# Shaping a nanobody interface against a bacterial DUF1330 protein

The target was a bacterial DUF1330 domain-containing protein. Its site combined a helical stretch with neighboring strands and loops.

Target sequence: MINIISDRNPISSLEADMAAYVIGAIQSVNDPTAFSEYQNLALPTLAKYCGTVVIGSTKIEVADGNWSPTGMVVVEFETMAKAKEWYNSPDYNPLVLRRTASADSGVIFVDGD

Starting nanobody sequence: EVQLLESGGGEVQPGGSLRLSCAASGFIISDAVMSWYRQAPGKQREWVSVIDIDGNTDYAESVKGRFTISRDNAKNTLYLQMSSLRAEDTAVYYCARMGIELGVFFDESWGQGTLVTVKP

Computed backbone of the complex, before any changes:
Amino acid sequence: MINIISDRNPISSLEADMAAYVIGAIQSVNDPTAFSEYQNLALPTLAKYCGTVVIGSTKIEVADGNWSPTGMVVVEFETMAKAKEWYNSPDYNPLVLRRTASADSGVIFVDGD
Amino acid sequence: EVQLLESGGGEVQPGGSLRLSCAASGFIISDAVMSWYRQAPGKQREWVSVIDIDGNTDYAESVKGRFTISRDNAKNTLYLQMSSLRAEDTAVYYCARMGIELGVFFDESWGQGTLVTVKP
Repeated sequence: MINIISDRNPISSLEADMAAYVIGAIQSVNDPTAFSEYQNLALPTLAKYCGTVVIGSTKIEVADGNWSPTGMVVVEFETMAKAKEWYNSPDYNPLVLRRTASADSGVIFVDGD
Repeated sequence: EVQLLESGGGEVQPGGSLRLSCAASGFIISDAVMSWYRQAPGKQREWVSVIDIDGNTDYAESVKGRFTISRDNAKNTLYLQMSSLRAEDTAVYYCARMGIELGVFFDESWGQGTLVTVKP
């Protein structure tokens, strides 16, 4: 495919360069049973919105900083818009409280361009 | 070692039915969120259906009412019952595991795929 466009060709470089990432950091799991239930409910929403888990691990070594995550999840989405659509969807958004009630955790969006 | 082995694909007339199977090994199928995807030649992967560990199911709008996802825990096997098949259902069908393991939030594993061809 030929990328024929002006000097300001911010998006025709494409498809692969527009990936976005949702990163979940888990500091601690306060209620493991409730957290597992959250995961069971959340994973189908990732499938539905075509999010791809590229990293899911509890093998974490902190090199520095005042933080101590015990788990990390990285999910790749086609675009930032798609990642936010998933997060704000009626499928996923109600689950945020289930996650935060069961685990000290946070989620950020990262533009992977 | 996680393995997923799809079978049951083949040629079928429009309006026909097929049942796809996905034999799982290396994990207990009821401990994972299981999905079916499909990919027609030259097209992007398309989500078809999902079943969670509690047995709740969901379907893409294009297949809702025609396809049924299920599992047989005794056989460690996932199924996709397809009926009222149409030409646009022609694709390689893949089962996928979105595993949950204590201490590992999830990992994706895919089968080799099975071809479904709906003939004109």

The helical part of the site lay between target F35 and K48, and the strands included target T52, V53, V54 and V73. Numbering is sequential along each chain and follows no antibody scheme.

All structures and outcomes were computed from models of the interface rather than measured. Each round was compared with the reference, the best design up to that point.

## Round 1: G103->Q/F106->Y

Grafting G103->Q/F106->Y onto the starting design greatly loosened its predicted grip. In CDR3, G103 had grazed target T58, while F106 lay against target L43, V53 and V73. The variant could not be placed reliably. Lost glycine flexibility or a hydroxyl among hydrophobic groups might have been responsible, but neither substitution was isolated.

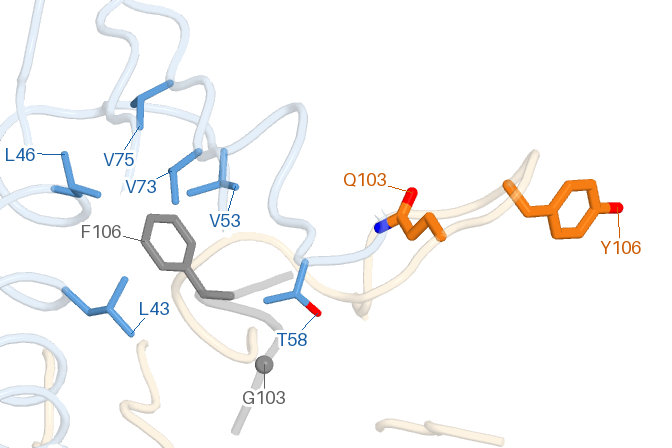
G103->Q/F106->Y laid onto the earlier pose, with old side chains gray, new ones orange and target residues, including L43, V53, T58 and V73, blue. Throughout, dashed lines are the polar contacts of just the one model drawn; the description keeps to bonds found in a majority of the models.

## Round 2: F105->Q

With F105->Q installed, the nanobody was predicted to be a far inferior binder. This CDR3 ring had nestled among target I26, F35, G71 and V73, and glutamine yielded no dependable complex. A polar amide was probably a poor match for that nonpolar surface.

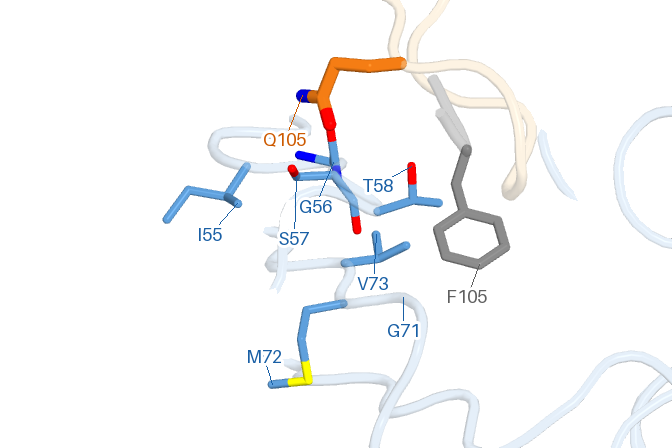
F105->Q laid onto the earlier pose, near target G56, G71 and V73.

## Round 3: M98->F

When M98->F was modeled, the complex was stabilized. Methionine in CDR3 had touched target L43 and L46, whereas phenylalanine met L43 and A47, plausibly giving the helix a more rigid hydrophobic partner. Binder V104 and F106 gained contacts with target G56 and Q39, respectively, although CDR2 lost its hydrogen bonds to target N40. This variant became the reference.

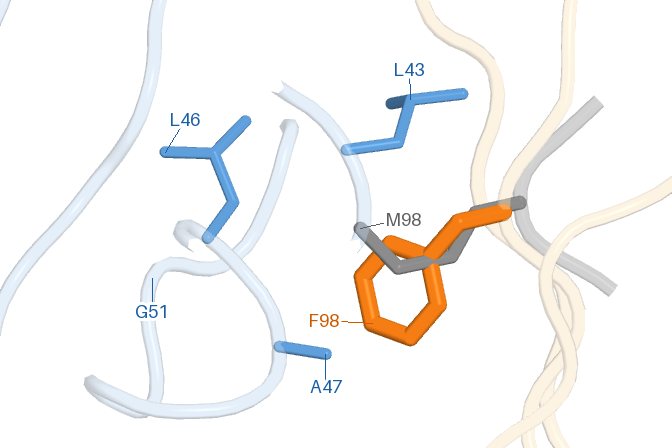
M98->F beside target L43, L46 and A47.

## Round 4: D52->W

For predicted binding, D52->W was severely detrimental. The CDR2 aspartate had only brushed target P44, yet tryptophan left the nanobody without a reliable placement. There may have been too little room for an indole beside the helix.

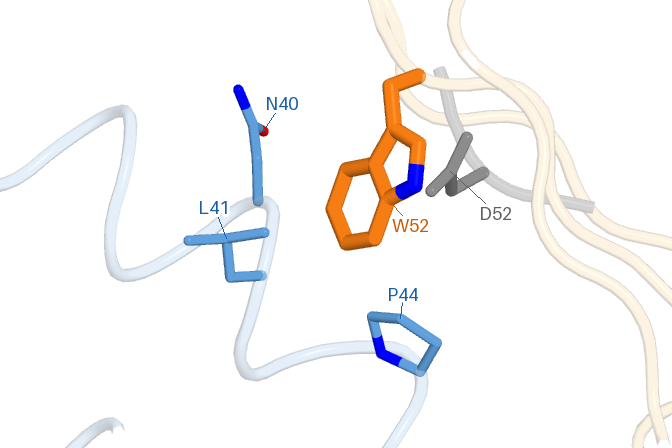
D52->W beside target N40, L41 and P44.

## Round 5: S35->D

With S35->D, the target was expected to be held far more weakly. This CDR1 serine had been just within reach of target A47, and the variant gave no trustworthy arrangement. Burying a charge beside a methyl group was a possible cause.

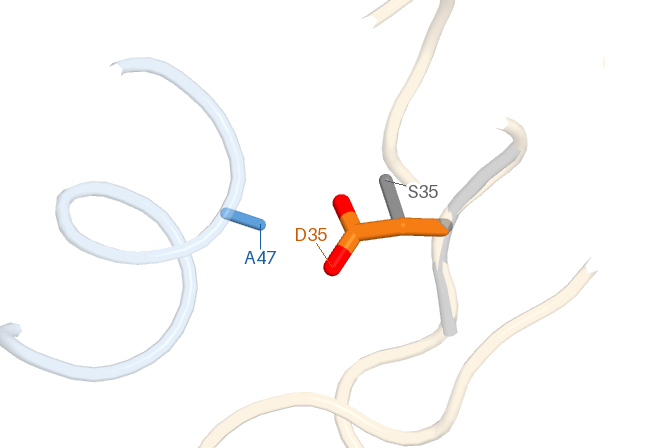
S35->D laid onto the earlier pose, near target A47.

## Round 6: G103->L

Introducing G103->L into the reference loosened its modeled grip. In that reference, the glycine backbone hydrogen-bonded to target T58. Leucine lost this bonding and merely skimmed target Q39, G56, S57 and V73, while the nanobody shifted and neighboring CDR3 residues shed contacts. Glycine probably permitted a close approach that a larger residue could not.

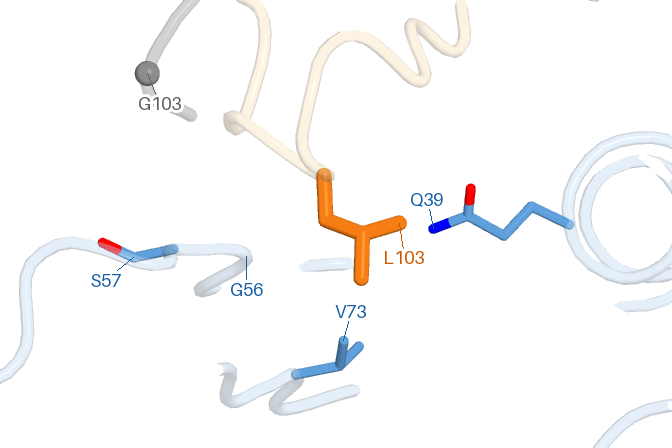
G103->L near target Q39, G56, S57 and V73, with the old binder laid onto the new pose.

## Round 7: D58->N

Carrying D58->N, the nanobody was predicted to be a much poorer binder. The CDR2 aspartate had formed a salt bridge with target K48, and the variant could not be positioned with confidence. Because asparagine is similar in size but neutral, the result pointed to the charge as the important feature.

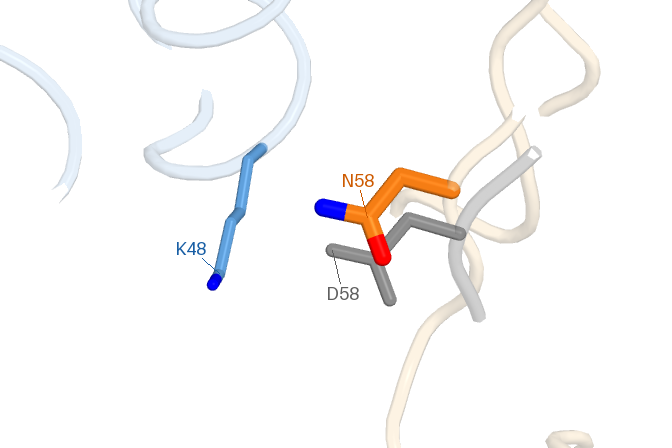
D58->N beside target K48.

## Round 8: F106->A/D107->R

Modeling F106->A/D107->R greatly stabilized the complex. F106 had contacted target Q39, L43, V53 and V73, whereas alanine only grazed V53. D107 had lacked a steady partner, but arginine rested against target V54.

The nanobody also settled differently. Its F105 left target I26 and F35 and took over the patch vacated by F106, while the G103 backbone exchanged target T58 for Q39 as a hydrogen-bond partner. Binder I100 gained target L43, and V104 gained target S57. Removing a ring may have let CDR3 fit better, but neither substitution could be credited alone. Both were carried forward.

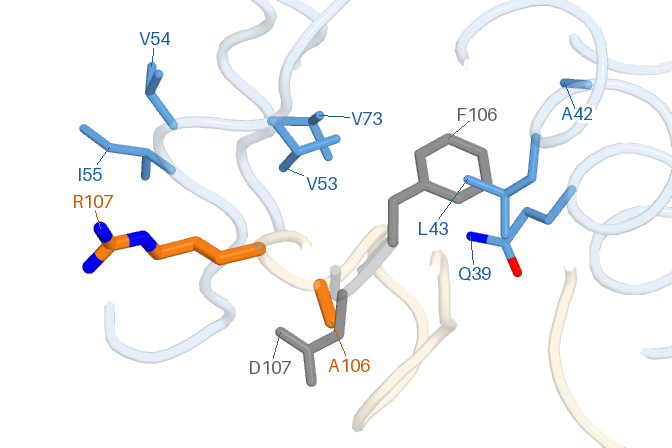
F106->A/D107->R beside target Q39, L43, V53, V54 and V73.

## Round 9: F98->W

As far as computed binding went, F98->W was detrimental. Tryptophan met target L43, L46 and A47 just as phenylalanine had, but binder E108 lost its packing against target V53. The larger ring may have disturbed the fit nearby, suggesting an upper limit on useful bulk.

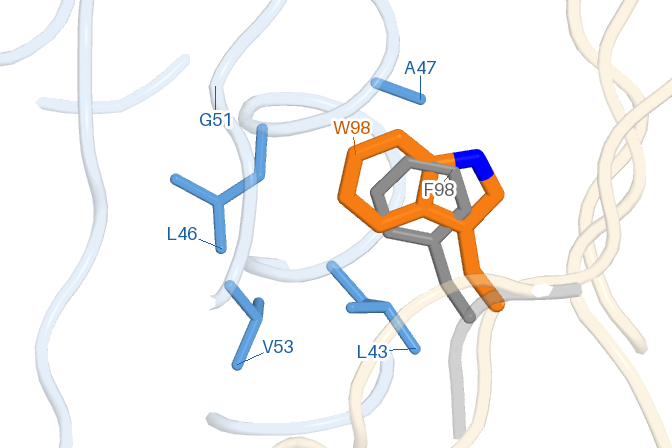
F98->W beside target L43, L46, A47 and V53.

## Round 10: V104->M

After V104->M, the target was predicted to be held about equally tightly. This CDR3 valine lay along target G56, S57, T58, G71 and V73. Methionine kept those neighbors and also reached target I26, but the added contact brought no clear advantage, and valine stayed.

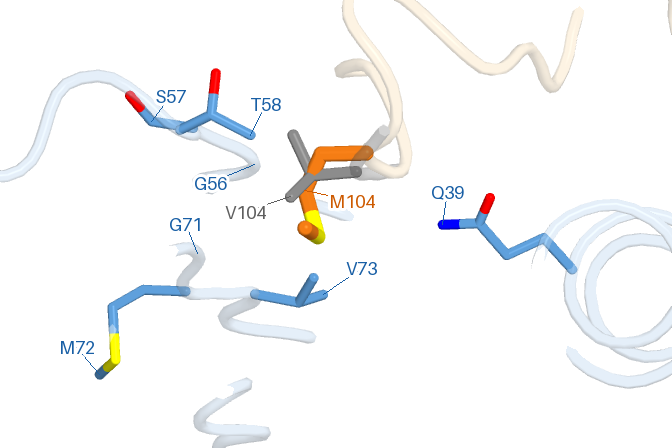
V104->M beside target G56, S57, T58, G71 and V73.

## Round 11: G99->Y/F105->V

Grafting G99->Y/F105->V onto the reference sharply weakened its predicted grip. CDR3 position 99 only brushed target L43 before and after. F105 had covered target Q39, L43, L46, V53 and V73, but valine lay by G56 and S57 in a shifted complex, where binder V104 lost those partners. New hydrogen bonds from V104 and R107 did not compensate. Leaving the hydrophobic patch was a plausible cost, although the tyrosine may also have contributed.

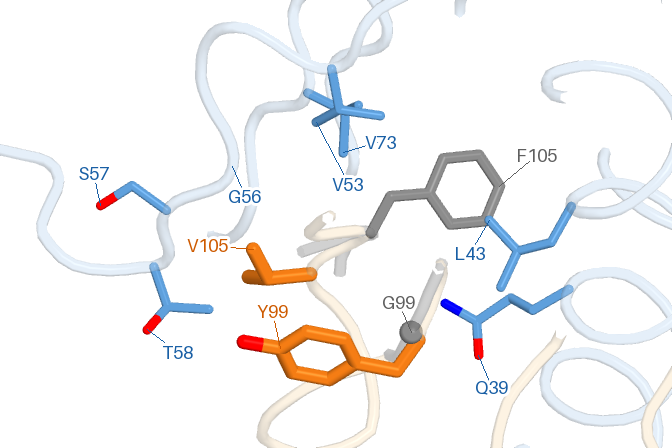
G99->Y/F105->V beside target L43, V53, G56 and S57.

## Round 12: I100->T

With I100->T installed, the nanobody was predicted to be a roughly equivalent binder. Isoleucine in CDR3 had touched target Q39 and L43, while threonine kept only Q39. This position's contact with L43 therefore seemed dispensable. The reference retained isoleucine.

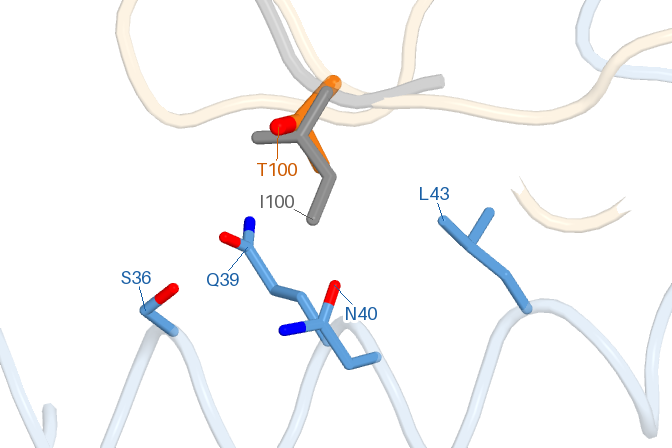
I100->T beside target Q39, N40 and L43.

## Round 13: F105->S

When F105->S was modeled, the complex was strongly destabilized. Phenylalanine had bridged the target's helix and strands, but serine found no lasting contact. The nanobody moved, losing the G103 hydrogen bond to target Q39 and the V104 contacts with target G56 and S57. Position 105 appeared to anchor the surrounding loop.

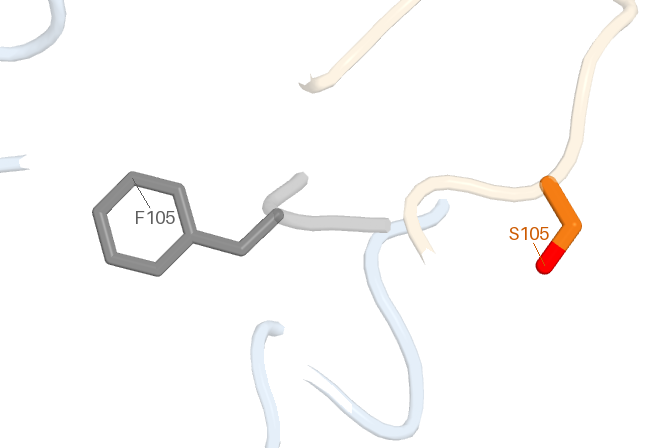
F105->S with the old binder laid onto the new pose and no target residue close enough to be drawn.

## Round 14: F105->R

For predicted binding, F105->R was highly detrimental. Arginine gave up the ring's contacts and only skimmed target G56, and the displaced nanobody lost the V104 contacts with target G56, S57 and T58. Size alone was apparently insufficient, probably because the hydrophobic patch could not accommodate a charge.

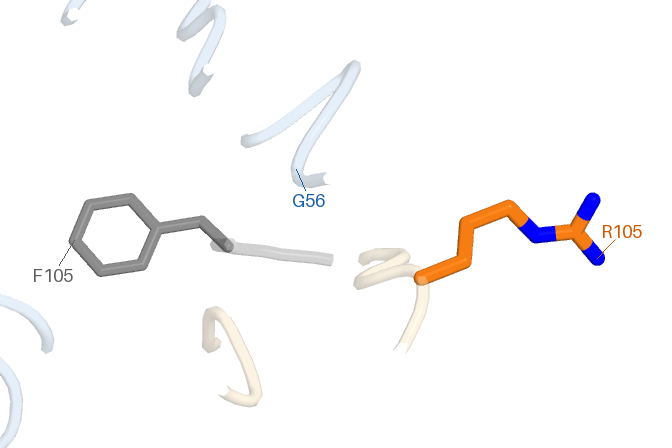
F105->R near target G56, with the old binder laid onto the new pose.

## Round 15: F98->G/F105->L

With F98->G/F105->L, the target was expected to be held much more weakly. Together the rings had covered target Q39, L43, L46, A47, V53 and V73, and without them no credible complex emerged. Lost hydrophobic contact was a likely cause, but the pairing left open whether leucine alone would have been tolerated.

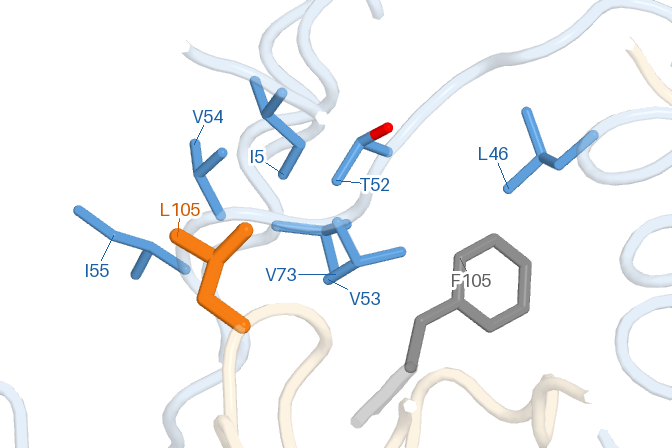
F105->L laid onto the earlier pose, near target L46, V53 and V73.

## Round 16: I53->V/F105->P

Adding I53->V/F105->P left the modeled grip essentially unchanged. In CDR2, valine touched target N40 as isoleucine had. Proline at 105 lost target Q39 and L46 but retained L43, V53 and V73, while binder V104 lost target V73. A compact nonpolar ring apparently covered enough of the patch, so aromaticity was not essential in this pairing. Neither substitution was carried forward.

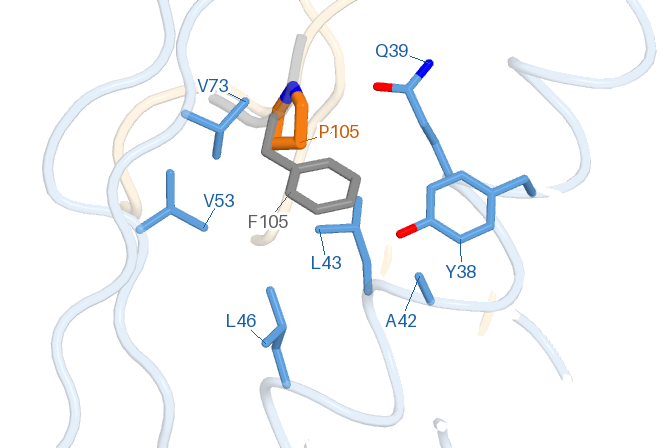
F105->P beside target L43, V53 and V73.

## Round 17: V50->I

Bearing V50->I, the nanobody was predicted to be a far worse binder. The CDR2 valine had fitted against target P44 and A47, whereas isoleucine kept only P44. Binder I53 lost target N40 and F98 lost target L46, although I100 gained target N40. The extra carbon may have wedged a closely fitting region apart.

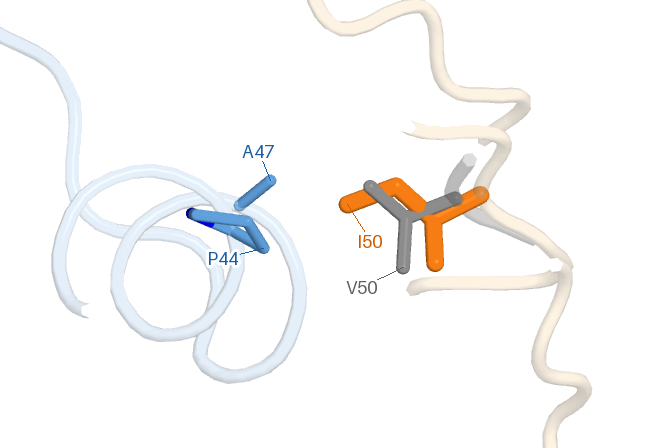
V50->I beside target P44 and A47.

## Round 18: E108->T

Modeling E108->T stabilized the complex. The CDR3 glutamate had touched target T52 and V53 and hydrogen-bonded to the V53 backbone. Threonine preserved the T52 contact and the hydrogen bond, and added a backbone-to-backbone bond with target V53, although binder F98 lost target L46. Threonine's preference for extended conformations may have encouraged pairing with the strand. The substitution was kept.

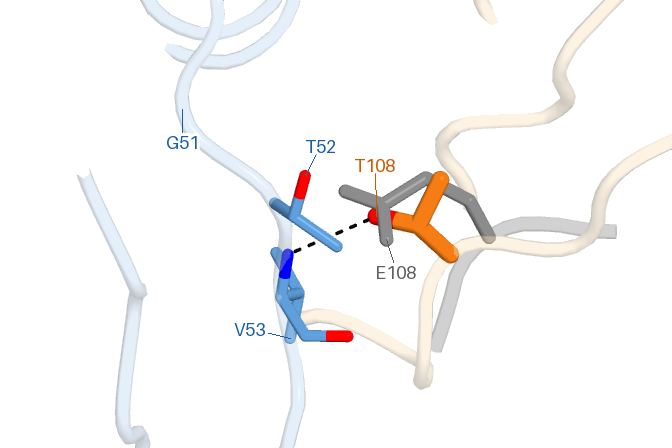
E108->T beside target G51, T52 and V53.

## The final design and what the target favors

The best design combined M98->F/F106->A/D107->R/E108->T. It was predicted to bind far better than the start, and its interface was modeled with confidence.

Final nanobody sequence: EVQLLESGGGEVQPGGSLRLSCAASGFIISDAVMSWYRQAPGKQREWVSVIDIDGNTDYAESVKGRFTISRDNAKNTLYLQMSSLRAEDTAVYYCARFGIELGVFARTSWGQGTLVTVKP

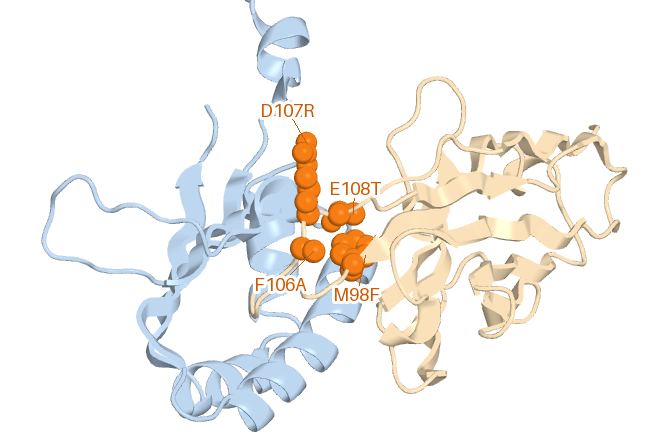
The whole final complex, with the target pale blue, the binder pale orange and side chains that differ from the start shown as orange spheres.

The predictions favored hydrophobic coverage of target L43, L46, V53 and V73, supplied by binder F105, with proline tolerated there alongside I53->V. Against target L43 and A47, phenylalanine at binder position 98 outperformed methionine and tryptophan. Around these anchors, the preferred CDR3 had glycine at 103, a nonpolar valine or methionine at 104, A106 together with R107, and T108 bonded to the backbone of target V53. Position 100 accepted isoleucine or threonine.

Outside CDR3, the models favored a negative charge at binder position 58 opposite target K48, and a compact valine at 50 against target P44. Framework Y37 and W47 flanked target A47, and framework R45 hydrogen-bonded to target T52, although none of these was varied.

The predictions argued against polar or charged side chains at binder position 105, added bulk at 50, 52 or 103, an aspartate at 35, and loss of the charge at 58. Overall, they favored a close hydrophobic fit supported by a salt bridge and backbone hydrogen bonds.